User: The target is an SCP2 domain-containing protein from a Candidatus Melainabacteria bacterium: MPYFTNTDELYTVMDRLWTYIKSEEEICGKLLGSKLVVRFKYKDPDGVITIDGSDGQELRFHFGDCEIQPDVEMTMKSDVAHNFWLGKEPPAVALLQGRIVSKGPVHKALALLPVIKPTFKIYPSIYEENSSKSA

The starting nanobody, numbered sequentially along its chain: QVQLQESGGGLVQAGGSLRLSCAASAAIDESYLMGWYRQAPGKERAAAAAADADGVASAADSVKGRFTISRDNAKNTVYLQMNSLKPEDTAVYYCAALDLIDTRKKYWGQGTQVTVSS

In silico complex, binder last:
């Protein structure tokens, strides 16, 4: 069973997640320090999410197509992303197995994993809120 | 080009341990994700363990807690410590380097056979 029924559900969950991350001063500040633009291209359901920390001042995120050029672009099934945020998908193994395919210096994004790890505990509540209210 | 050479394979009884080594011909830095794959008879090659440039290790669920990858960048060498071996761990084990600028680019060793007898 896919964890996301459609792209609208995917975007709703990811919007809540990244809004939470943006509100967490320590996490957001470290992401901004990277100055990275990271694009996630999801499949099944399809979706595109761009996380833009390039100005080092405000973390912005965009859903769907946008003109911003990413530093790192990662492609994966949406279920892989879900398992990552549950803490059940080691990204290094996923890269080796081809469940995540990337372009650009993905090692810079991997270096941010310790920063975002505390969010793994919050993600189930974000996802469960969506599924209980999805209509 | 990165050339990789494995060593340390062999025959071992169930419950035993082996340590695999992989020597790289060039400096392995932050632009490479190092890993071990295995290919059991009749199966596709699958990743077992990975270590990034910082030495942070991860393992596939099937070997988690039993296999430990480590990485010595000063010696350009990657290790796979395999404990509590089972007959289903029988496979050819390959060292690999994944180019983190374009993850479609992988470099492989020649493989080393590990056989676990019951």
């Amino acid at each position: 069973m896919p964890y996301f029924t459609n792209t609208d559900e995917l975007y709703t969950v990811m919007d809540r997640l990244w809004t939470y991350i943006k509100s967490e001063e320590e996490i957001c500040g470290k992401l901004l320090g990277s100055k990275l633009v990271v694009r996630f291209k999801y499949k099944d359901p399809d979706g595109v999410i761009t996380i833009d920390g390039s100005d080092g001042q405000e973390l912005r995120f965009h859903f769907g197509d946008c003109e911003i050029q990413p530093d790192v672009e990662m492609t994966m099934k949406s279920d892989v992303a879900h398992n990552f945020w549950l803490g059940k998908e080691p990204p290094a193994v996923a890269l080796l197995q081809g469940r995540i395919v990337s372009k650009g210096p993905v090692h810079k994004a991997l270096a941010l994993l310790p920063v975002i790890k505390p969010t793994f505990k919050i993600y189930p509540s974000i996802y469960e809120e969506n599924s209980s209210k999805s209509a | 080009q990165v050339q990789l050479q494995e060593s340390g394979g062999g025959l071992v009884q169930a419950g035993g341990s082996l340590r695999l080594s992989c020597a790289a011909s060039a400096a392995i830095d932050e632009s490479y994700l190092m890993g071990w794959y295995r290919q059991a008879p009749g199966k596709e090659r699958a990743a077992a363990a990975a270590a990034d440039a910082d030495g942070v290790a991860s393992a596939a669920d099937s070997v988690k807690g039993r296999f430990t990858i480590s990485r010595d960048n000063a010696k350009n060498t990657v290790y796979l410590q395999m404990n509590s071996l089972k007959p289903e761990d029988t496979a050819v084990y390959y060292c690999a380097a994944l180019d983190l600028i374009d993850t479609r680019k992988k470099y492989w060793g020649q493989g080393t056979q590990v056989t676990v007898s019951s």

Where do they meet?

Reply: The site includes a target helix bearing Ala92, Leu95 and Leu96, a strand from Val101 to Lys103, and a loop leading to the helical Val106 and His107. The binder's framework, CDR1 and CDR2 meet the first helix, while CDR3 reaches from there along the strand and loop. All structures and binding effects here are computed, not measured.

User: The first trial puts asparagine in place of the binder's Asp99, a CDR3 residue with no steady target contact. What happens?

Reply: The swap is predicted to be tolerated, without gain. Asparagine makes no steady contact either, so the starting design stays.

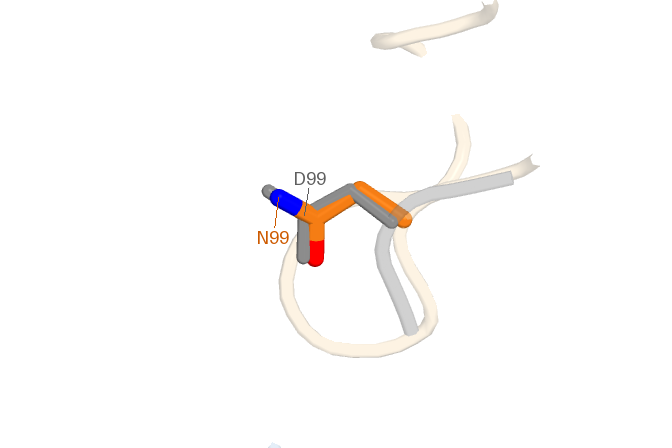
Asparagine in place of Asp99, with the old side chain gray and the new orange; target residues, blue in close-ups, are too distant to appear. Here and below, any dashes link polar atoms that lie close in one sampled model; the discussion ignores those that don't recur across predictions.

User: And tyrosine in place of Ile101? This CDR3 residue touches the target's Pro105 and has a backbone hydrogen bond with Gly104.

Reply: It is predicted to strengthen binding greatly, giving the best design so far. Tyrosine keeps both contacts and reaches His107, while the binder's Thr103 gains Leu95. A longer side chain without branching beside the backbone may suit this loop better.

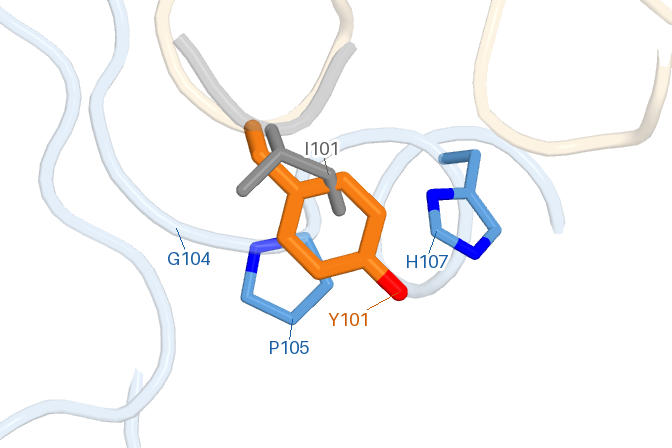
Tyrosine in place of Ile101, beside target Gly104, Pro105 and His107.

User: What about isoleucine in place of Leu100, which bonds backbone to backbone with the target's Val106 and rests against it and His107?

Reply: This is predicted to be advantageous and is carried forward. Isoleucine makes the same contacts. The binder's Arg45 gains a backbone hydrogen bond to Gln97, while its Glu30 and Tyr101 lose His107. These shifts offer no clear explanation.

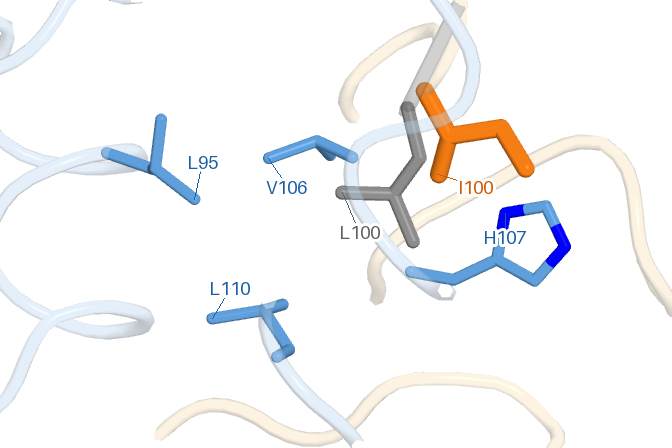
Isoleucine in place of Leu100, near target Val106 and His107.

User: Next come methionine in place of Leu33 and aspartate in place of Thr103. Leu33, in CDR1, touches the target's Ala92 and Leu96; Thr103, in CDR3, touches Leu95 and hydrogen-bonds to Ser102's backbone.

Reply: The pair is predicted to weaken binding sharply and is dropped. Methionine adds Leu95, but aspartate has no steady contact, and other contacts shift. Losing the strand pairing may be costly, though neither swap is isolated.

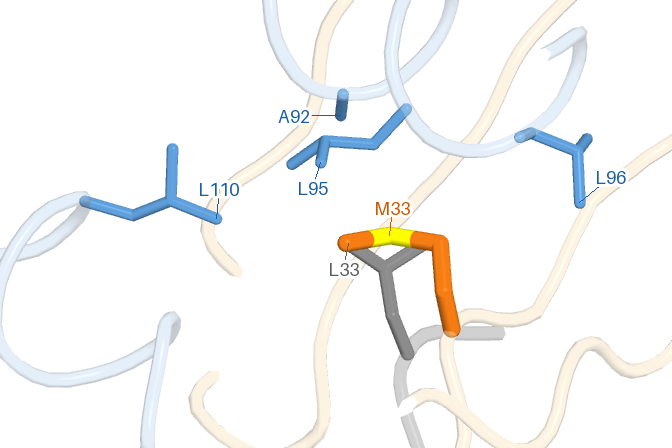
Methionine in place of Leu33, near target Ala92, Leu95 and Leu96.

User: How does isoleucine fare in place of Ser58, a CDR2 residue that grazes the target's Pro90, Ala92 and Val93?

Reply: The variant is far less likely to bind, by the model, so serine stays. Isoleucine only brushes Pro90 and Val93. A branched, nonpolar group may fit poorly at the start of this helix, where backbone amides need partners.

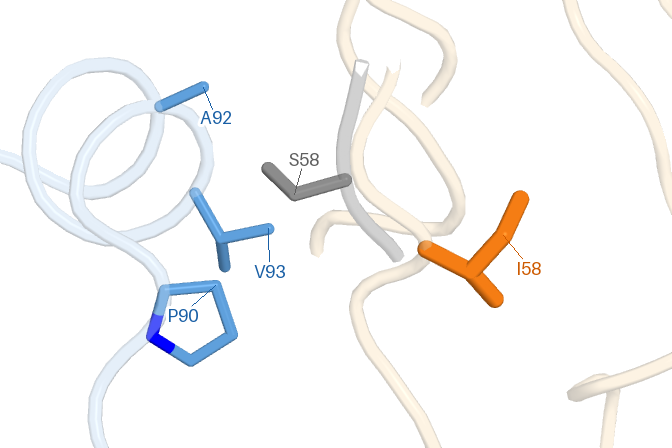
Isoleucine in place of Ser58, by target Pro90, Ala92 and Val93.

User: And methionine in place of Tyr101, now touching the target's Pro105 and bonded to Gly104's backbone?

Reply: Predicted binding hardly changes, and tyrosine stays. Methionine keeps the backbone bond and lies against Gly104 and Pro105, suggesting that an aromatic ring is not essential.

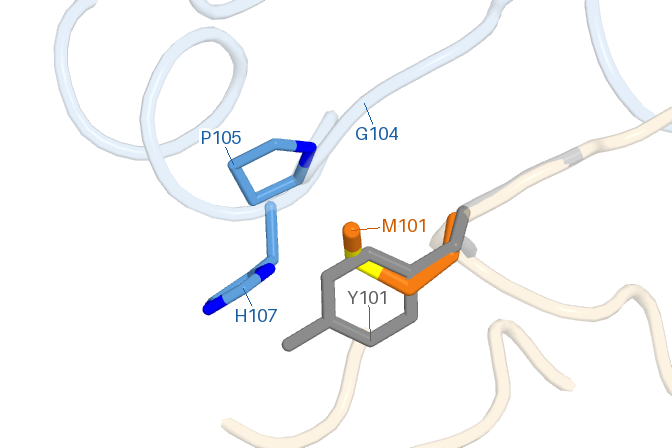
Methionine in place of Tyr101, beside target Gly104, Pro105 and His107.

User: What of aspartate in place of Ser58, with valine in place of Leu98? The serine skims the first helix's start, and the CDR3 leucine contacts the target's Leu95 and Leu96.

Reply: Together they are predicted to strengthen binding, making this the best design so far. Aspartate touches Pro90 and Ala92 and hydrogen-bonds to the backbone of Ala92 and Val93. Valine retains only Leu96. The carboxylate plausibly caps the helix's exposed amides, but the trial cannot divide the credit.

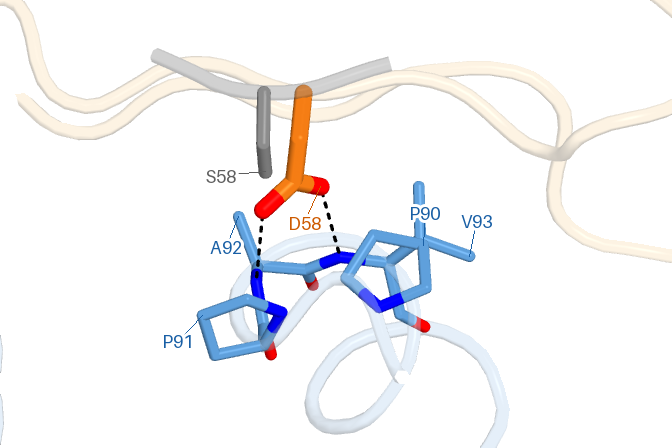
Aspartate in place of Ser58, by target Pro90, Ala92 and Val93.

User: Then arginine in place of Asp58 and valine in place of Thr103? The old residues bond to the target's backbone, the first at Ala92 and Val93, the second at Ser102.

Reply: This is predicted to be severely damaging and is not kept. The model cannot place the binder reliably, so new contacts are unknown. Arginine cannot cap the helix as aspartate can, and valine lacks threonine's hydroxyl; either could matter.

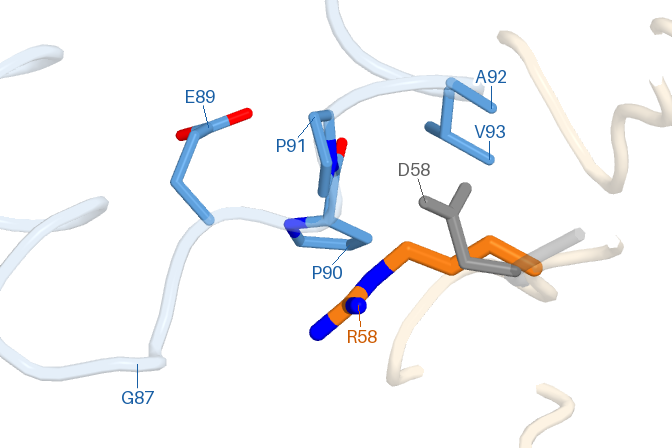
Arginine in place of Asp58, with the variant overlaid on the earlier pose, near target Glu89, Pro90, Ala92 and Val93.

User: What about proline in place of Val98, which touches the target's Leu96?

Reply: It is predicted to weaken binding greatly, so valine stays. Proline still meets Leu96, but the binder's Ile100 loses its backbone bond with Val106, and Leu33 loses Ala92. The rigid ring may distort CDR3.

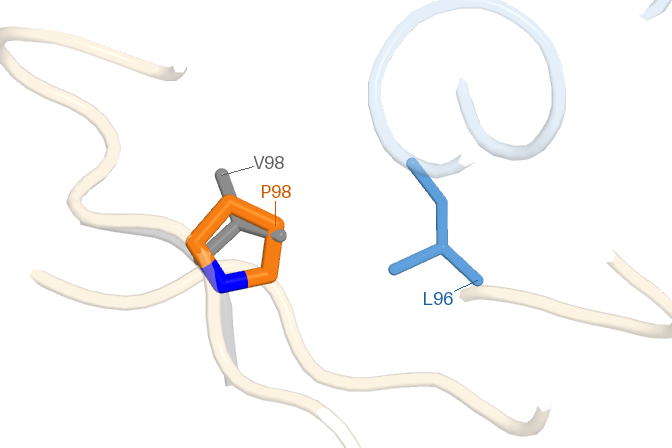
Proline in place of Val98, next to target Leu96.

User: And methionine in place of Asp58, which touches the target's Pro90 and Ala92 and bonds to the helix backbone?

Reply: By the model, this variant is less likely to bind, and aspartate remains. Methionine touches Pro90, Pro91, Ala92 and Leu113 but forms neither hydrogen bond. Broader nonpolar contact apparently cannot replace the cap.

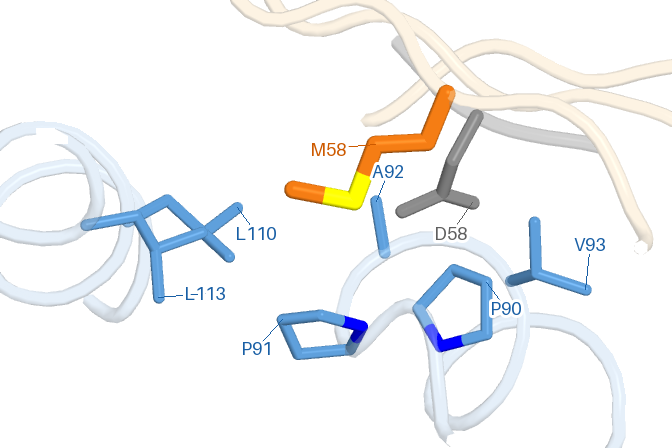
Methionine in place of Asp58, near target Pro90, Pro91, Ala92 and Leu113.

User: Suppose serine goes in place of Ile100 and leucine in place of Tyr101. Both old residues touch the target's His107; isoleucine also meets Val106, and tyrosine Pro105.

Reply: The pair is predicted to be tolerated, without displacing the best design so far. Serine loses the side-chain contacts, leucine rests on Gly104 and Pro105, and the binder's Glu30 regains His107. Both backbone bonds survive, which may be what counts most here.

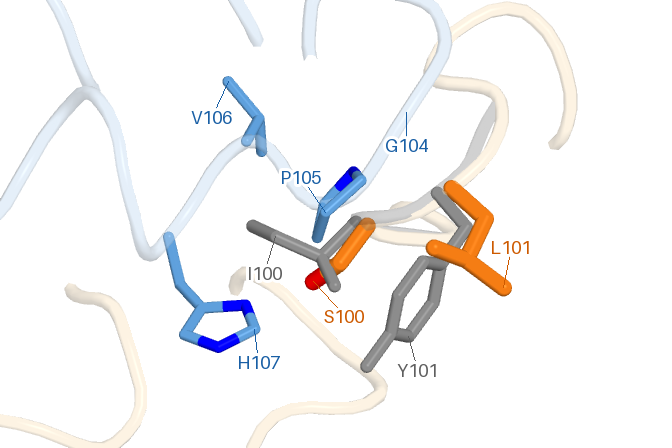
Serine in place of Ile100 and leucine in place of Tyr101, along target Gly104 to His107.

User: How about isoleucine in place of Val56 and leucine in place of Ile100? Val56, in CDR2, touches the target's Leu110; Ile100 touches Val106 and His107.

Reply: Predicted binding is essentially unchanged, and neither swap is kept. Ile56 extends to Leu113 and Pro114, while Leu100 preserves the existing contacts. The added reach may bring little, or the swaps may offset each other.

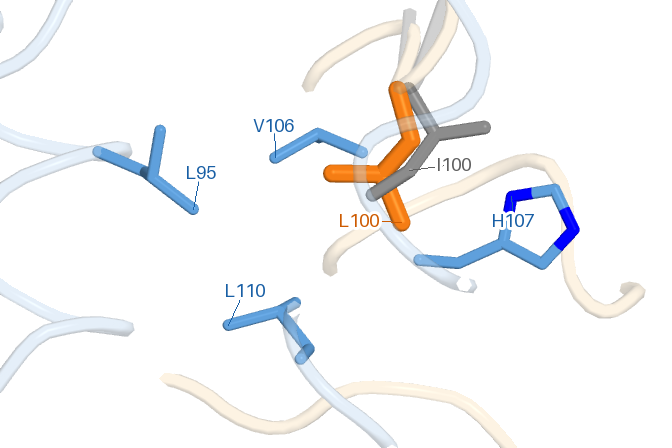
Leucine in place of Ile100, near target Val106 and His107.

User: What follows from glutamate in place of Leu33 and alanine in place of Asp52? Leu33 now contacts the target's Ala92 and Leu95, and Asp52, in CDR2, contacts Leu110.

Reply: The combination is predicted to be damaging and is set aside. Glutamate keeps only Ala92, and alanine scarcely reaches Leu110. A charge beside the nonpolar helix or the lost packing could be responsible.

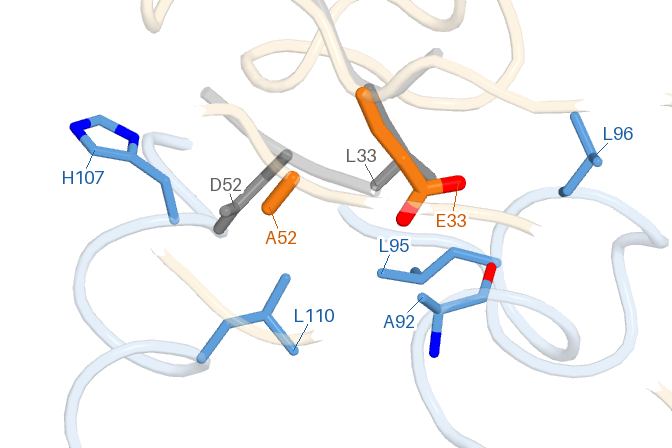
Glutamate in place of Leu33 and alanine in place of Asp52, near target Ala92, Leu95 and Leu110.

User: And alanine in place of Gly35, a CDR1 residue in faint contact with the target's Leu96?

Reply: Binding is predicted to weaken drastically, so glycine stays. No trustworthy arrangement of the complex emerges. Perhaps even a methyl group crowds the space Leu96 occupies.

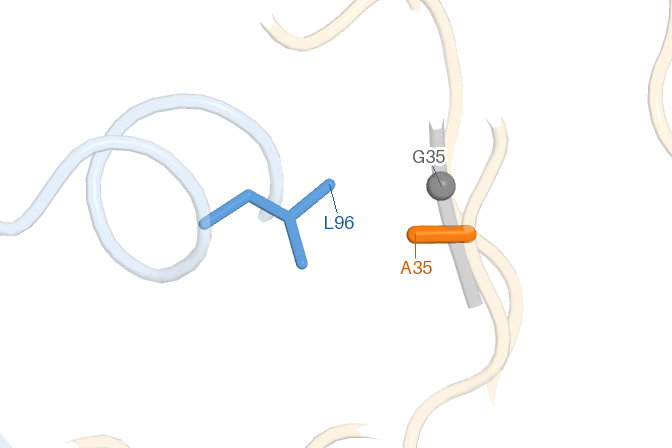
Alanine in place of Gly35, beside target Leu96.

User: What about tyrosine in place of Asp58, the partner of the target's Pro90, Ala92 and Val93?

Reply: The model makes this variant much less likely to bind, and it is dropped. Tyrosine touches only Ala92 and loses the helix bonds. The binder's Val56 also loses Leu110, and Lys106 its bond to Leu96. The bulky ring may unsettle the fit.

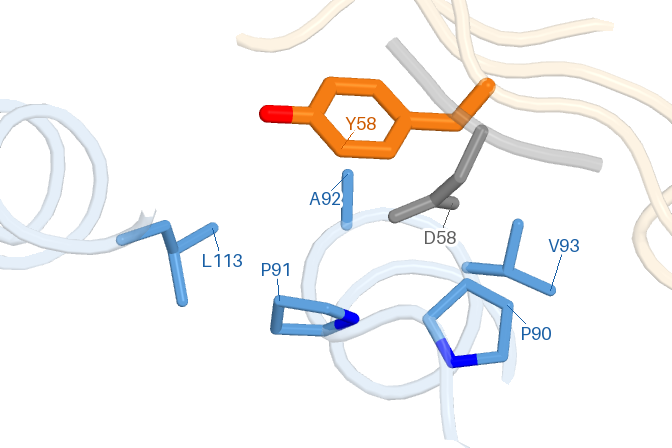
Tyrosine in place of Asp58, near target Pro90, Ala92 and Val93.

User: Which design comes out best, and what does this target want?

Reply: The best carries Asp58, Val98, Ile100 and Tyr101. It has a confidently modelled interface and is predicted to bind far better than the start: QVQLQESGGGLVQAGGSLRLSCAASAAIDESYLMGWYRQAPGKERAAAAAADADGVADAADSVKGRFTISRDNAKNTVYLQMNSLKPEDTAVYYCAAVDIYDTRKKYWGQGTQVTVSS

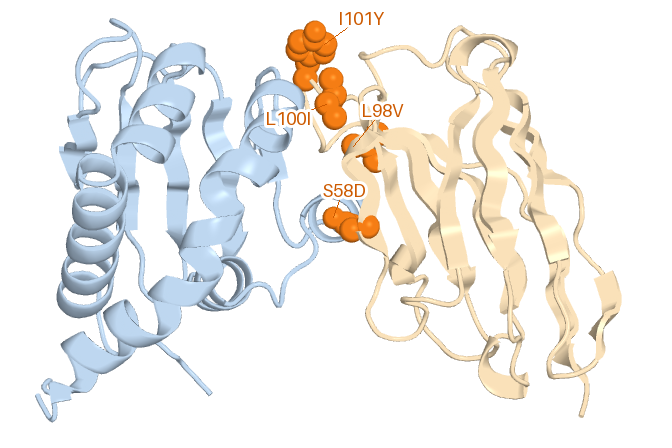
The final complex, with the target pale blue, the binder pale orange and the changed side chains as orange spheres.

The predictions favor a largely nonpolar surface against the target's Ala92 to Leu96, supplied by the binder's Leu33, Tyr37, Ala47, Ala50 and Val98, with glycine kept at 35. At 58 they favor aspartate, which can bond to the helix's exposed backbone, over nonpolar or bulky residues.

In CDR3, they favor preserving the backbone bonds from binder positions 100, 101 and 103 to the target's Val106, Gly104 and Ser102. Tyrosine or methionine suits 101 better than isoleucine, and 100 has some latitude, with isoleucine retained. Proline at 98 and alanine at 35 are best avoided. Keeping Leu33, Asp52 and Thr103 is prudent, although they are changed only in paired swaps.